# Substitutions in a minibinder for an SHSP domain-containing protein

Our target was an SHSP domain-containing protein from Rhabditida.

Target sequence: MATIEVTHEAKVWDWPLQSNEGVVKVVNTNDKFEVGLDAQFFSPKEIEVKVCGQDLLIHCRHESRSDEHGTVAREVHRAYKLPPDVDVTTVKSHLTNRGVLNITASKVGK

Starting binder: SPPPKIIIVEYQESLERARELLEEEVRRVRREYPDYDIELNIHLRRLGEDDYLMTMTFILRRR

Every structure and every effect on binding here was computed rather than measured, with outcomes judged from the predicted interface.

## E10L

Let's begin with E10L, in the binder's first strand, which made the modelled interface deteriorate sharply. Glu10 had hydrogen-bonded, backbone to backbone, with the target's His77 and Ala79. It had also rested against target Arg78 and Tyr80, forming a salt bridge to the first and a hydrogen bond to the second. Leucine offers neither charge nor a polar tip, which may be why the mutant could not be placed reliably. The starting design remained our reference, the best design so far.

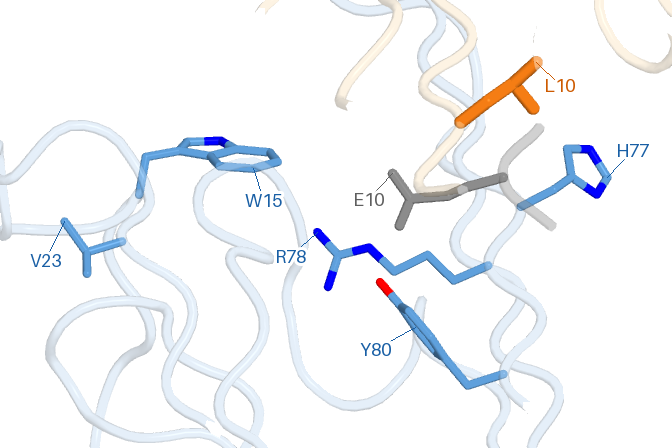
E10L near target His77, Arg78 and Tyr80, with the old side chain gray, the new one orange and target residues blue. The close-ups each come from a single predicted structure, whose polar contacts are dashed; the discussion ignores those that don't recur across predictions.

## Q12R

Farther along that strand, Q12R brought a large deterioration. Gln12 had paired with the backbone of target Ala79, touched Tyr80 and Lys81, and hydrogen-bonded to the Lys81 backbone. With arginine, no dependable complex emerged. A long, positive side chain plausibly sat poorly beside the target's lysine.

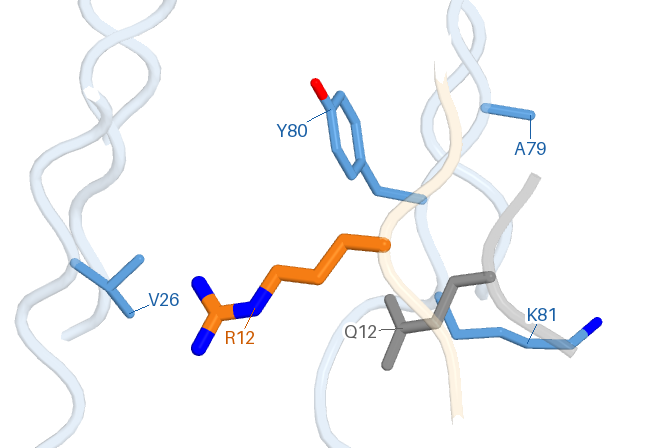
Q12R beside target Ala79, Tyr80 and Lys81.

## E13D and H43P

This mutant combined E13D with H43P, and the modelled interface was essentially unchanged. Asp13 preserved the salt bridge from Glu13 to target Lys81, suggesting that either acid could reach. Binder position 43, in the second strand, had no lasting target contact as histidine or proline. Binder Lys5 picked up a contact with target Ala73, but neither substitution was carried forward.

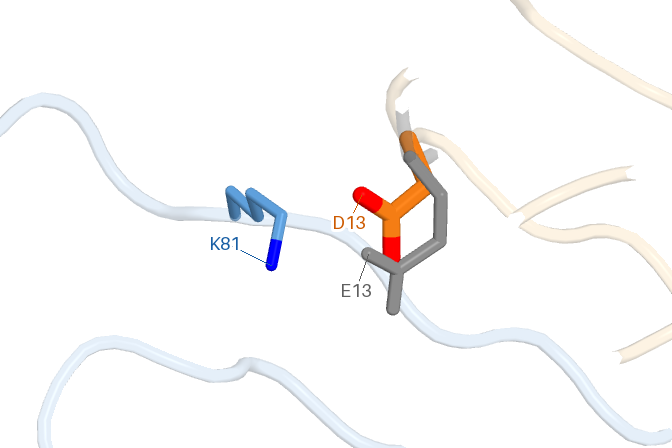
E13D beside target Lys81.

## K5E

Reversing a first-strand charge with K5E caused the modelled interface to deteriorate severely. Lys5 had only grazed target Ala73, yet the mutant had no trustworthy placement. So faint a contact did not explain so large a loss.

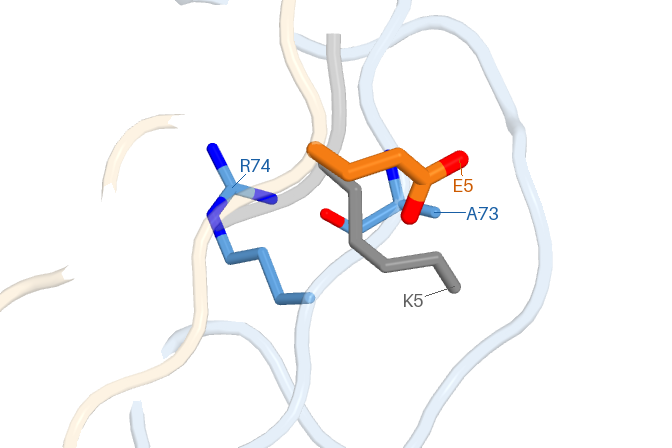
K5E near target Ala73 and Arg74, with the mutant laid onto the reference's pose.

## E10D and L53A

When E10D and L53A came together, the deterioration was large. The first shortened the acid that had reached target Arg78 and Tyr80, and the second trimmed a third-strand leucine that had leaned on the same tyrosine. The binder's position became uncertain, and this mutant alone could not tell us which substitution was responsible.

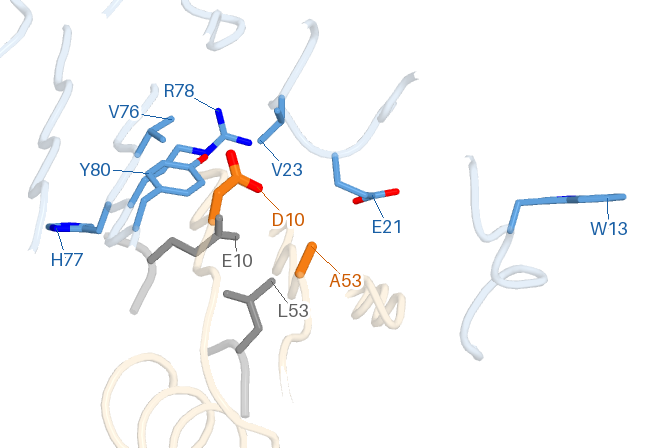
E10D and L53A with target residues including Val23, Arg78 and Tyr80.

## E10D

With E10D by itself, the modelled interface also deteriorated greatly, and no convincing complex appeared. Shortening that side chain was therefore enough, and the cost of L53A remained unknown. Since aspartate keeps the negative charge, we can infer that glutamate's extra methylene helped it meet target Arg78 and Tyr80 comfortably.

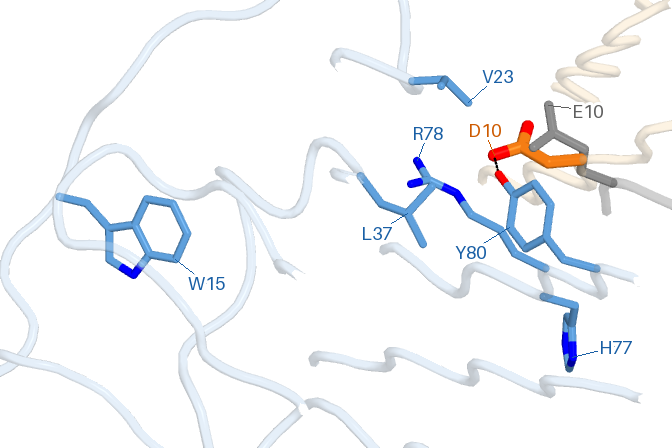
E10D near target His77, Arg78 and Tyr80.

## T55I

In the binder's third strand, T55I produced a steep deterioration. Thr55 had made no persistent contact with the target, yet replacing it with the larger, nonpolar isoleucine left the docking unresolved. The contacts offered no explanation.

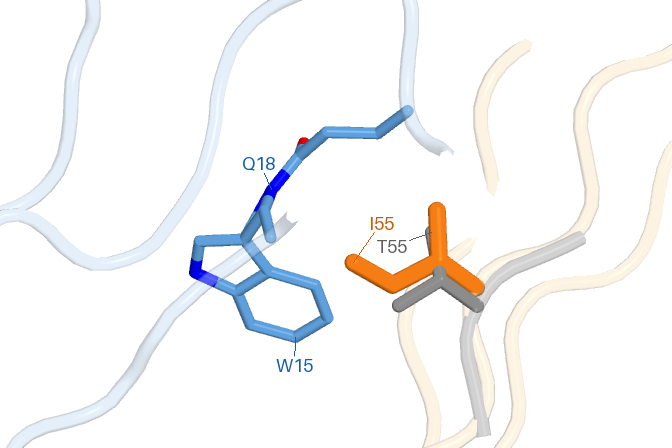
T55I with target Trp15 and Gln18, the mutant overlaid on the reference's pose.

## I8E

Back on the first strand, I8E made the modelled interface deteriorate. Ile8 had paired with the backbone of target Glu75 and His77 and lain against Val76. Glu8 kept those contacts and added a salt bridge to target Arg78, while the binder shifted. Perhaps a nonpolar side chain suited the valine better, or the new acid competed with binder Glu10 for the arginine. Notice that an extra salt bridge did not guarantee a gain.

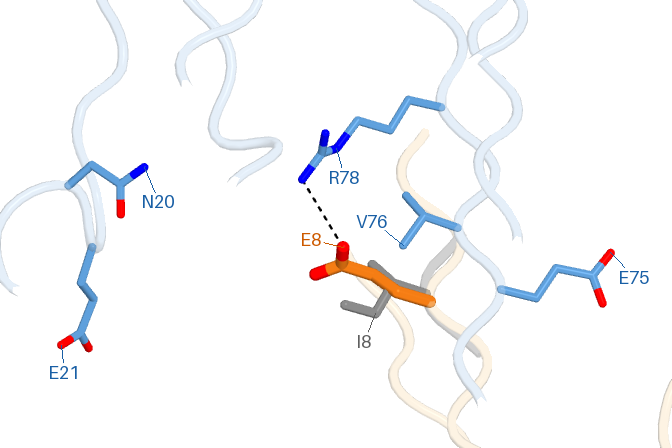
I8E near target Glu75, Val76 and Arg78.

## Y33N

With Y33N, in a binder loop, the modelled interface improved. Tyr33 had just brushed target Glu75, and Asn33 made no sustained target contact. Meanwhile, binder Ile7 settled against Glu75. The benefit may have been indirect, with removal of the bulky ring letting the first strand sit more snugly. This mutant became the reference.

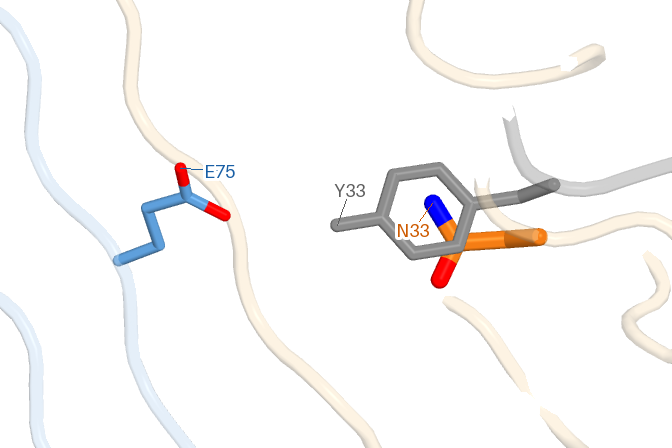
Y33N with target Glu75.

## Q12E

Against that new reference, Q12E led to a deterioration. Glu12 retained the contacts Gln12 had made with target Ala79, Tyr80 and Lys81, so these did not account for the result. Because both arginine and glutamate fared worse here, the position may have preferred a neutral amide. Gln12 stayed.

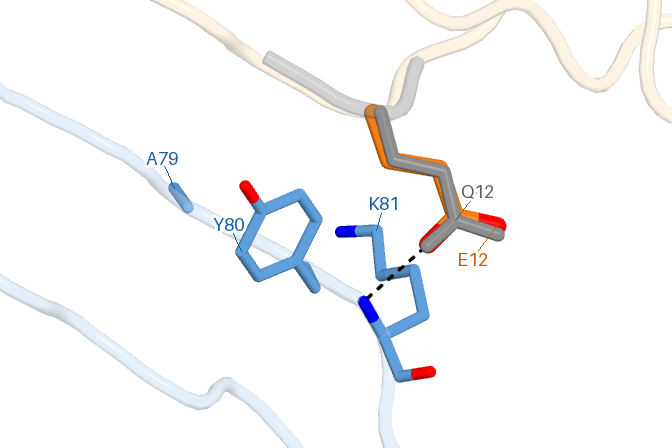
Q12E beside target Ala79, Tyr80 and Lys81.

## E25R

Moving to the binder's helix, E25R made the modelled interface deteriorate markedly. Glu25 had had no regular partner on the target. Arg25 formed a salt bridge with target Glu75, but the binder sat in a different arrangement. The new attraction may have drawn it into a poorer fit, and the substitution was dropped.

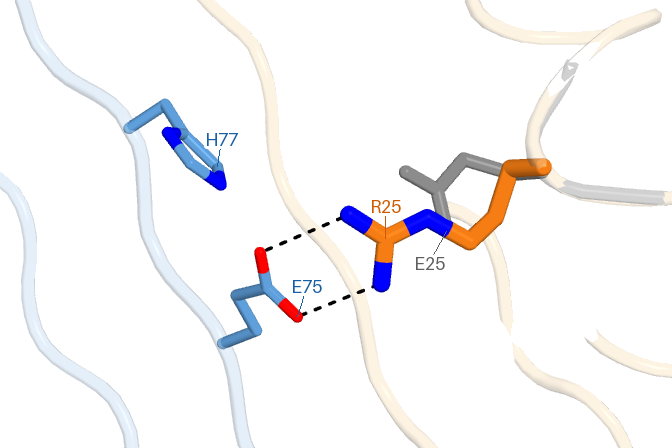
E25R near target Glu75 and His77, with the reference binder laid onto the new pose.

## E10Q

A large deterioration followed E10Q. In the reference, Glu10 still held its salt bridge to target Arg78 and its hydrogen bond to Tyr80, whereas the mutant could not be docked with any certainty. Glutamine has about the same length and can hydrogen-bond, so the missing charge was the likely cause.

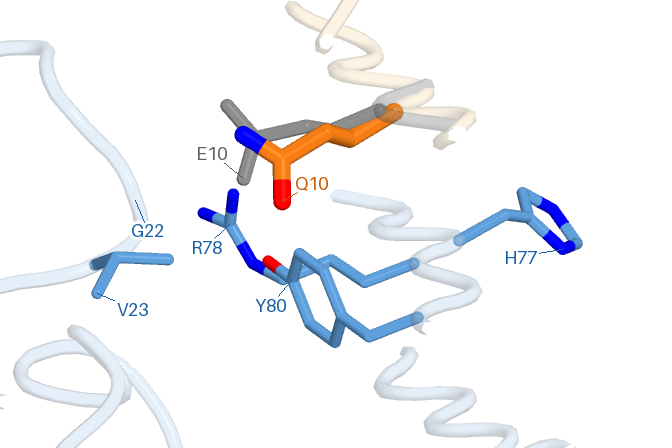
E10Q near target Arg78 and Tyr80, with the mutant superimposed on the reference's pose.

## E10D and R45S

Pairing E10D with R45S caused the modelled interface to deteriorate heavily, leaving no reliable placement. Arg45, in the binder's second strand, had only skimmed target Glu21. Shortening Glu10, the partner of target Arg78 and Tyr80, had already been very costly alone, so we could assign no separate effect to R45S.

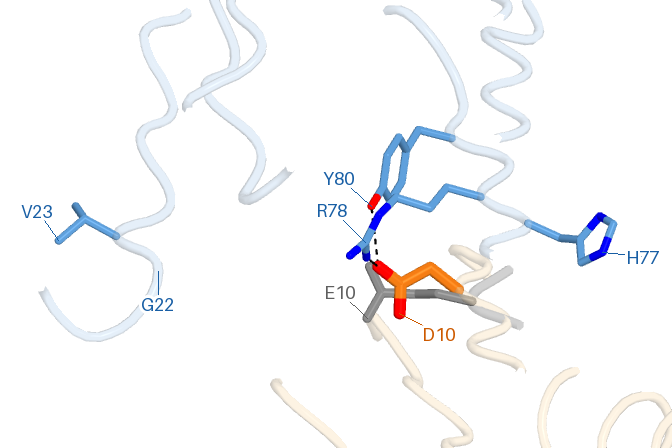
E10D with target Val23, His77, Arg78 and Tyr80.

## P4V and L21A

Combining P4V with L21A improved the modelled interface greatly. At the start of the first strand, Pro4 had made a backbone hydrogen bond with target Ala73. Val4 kept it and also nestled against target Val72, while binder Pro2 gained a contact with Ala73. Valine is nonpolar and favors strands, which plausibly suited this spot. Binder position 21, in the helix, had no consistent target contact before or after, though this mutant could not divide the credit. Both substitutions joined Y33N in the reference.

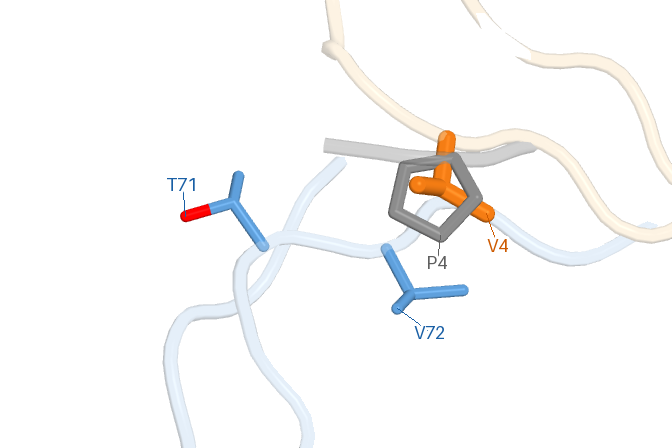
P4V beside target Thr71 and Val72.

## E10D

On this background, E10D made the modelled interface deteriorate, though less drastically than before. Asp10 kept the backbone pairing, the salt bridge to target Arg78 and the contacts with Tyr80, but the binder moved. One reading is that the improved design could accommodate a shorter acid, at the price of shifting to let it reach. Glu10 was retained.

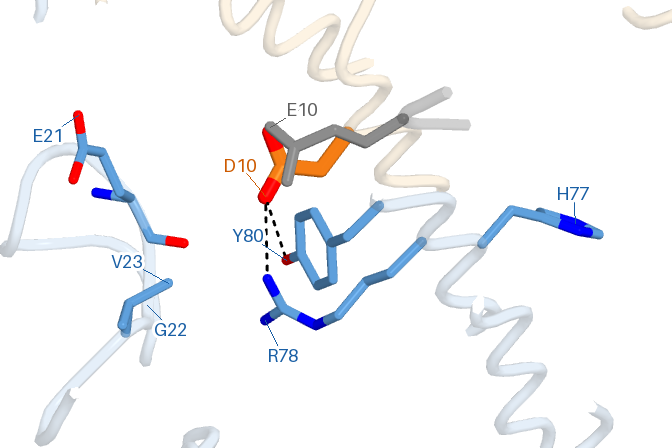
E10D among target residues including His77, Arg78 and Tyr80.

## V4P

V4P restored proline while leaving binder Ala21 in place, and the modelled interface deteriorated. The backbone bond to target Ala73 survived, but the contact with target Val72 disappeared, as did the one between binder Pro2 and Ala73. This isolated a contribution from Val4, without settling how much L21A had added. The reference stood.

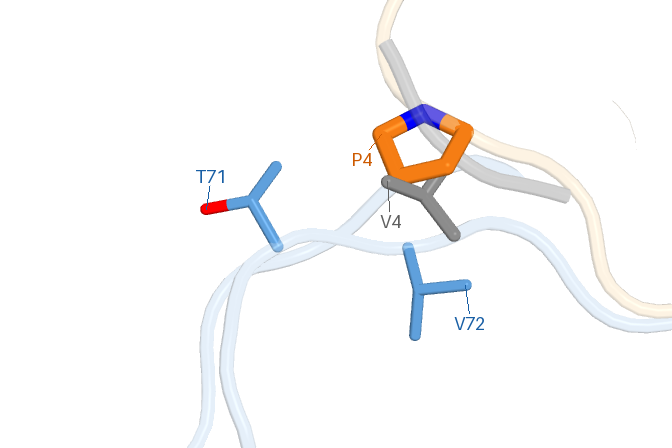
V4P beside target Thr71 and Val72.

## The resulting design

The best design in the series carried P4V, L21A and Y33N. Its interface was confidently predicted and greatly improved over that of the starting binder.

Final binder: SPPVKIIIVEYQESLERAREALEEEVRRVRRENPDYDIELNIHLRRLGEDDYLMTMTFILRRR

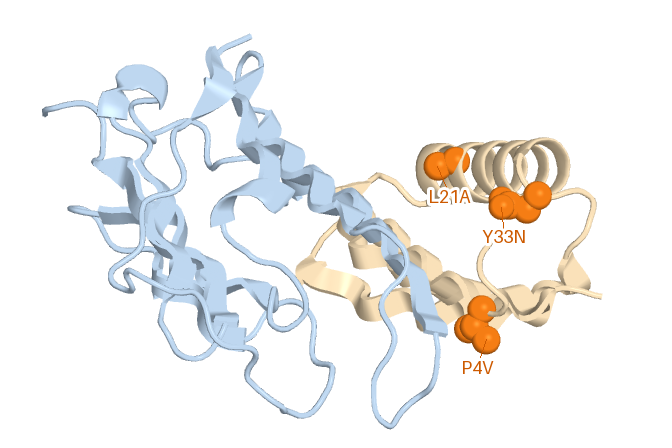
The whole final complex, with the target pale blue, the binder pale orange and side chains that differ from the start as orange spheres.

So what did this target want? The predictions favored a binder strand, running from position 4 to 13, that paired its backbone with target Ala73, Glu75, His77 and Ala79. Its early part was largely nonpolar, with Val4 and Ile6 against target Val72, and Ile8 against target Val76. Its later part called for polar side chains: Glu10, with both the charge and the reach for target Arg78 and Tyr80; neutral Gln12 beside target Tyr80 and Lys81; and an acid at position 13, where either length served for Lys81. Binder Pro2, Pro3, Val9, Tyr11 and Leu53 supplied further packing, though none was tested alone.

The predictions disfavored proline at binder position 4, glutamate at 8, either charge tried at 12, and every tested replacement of Glu10. They also went strongly against K5E, E25R and T55I, so a position with little or no target contact was not necessarily safe to change.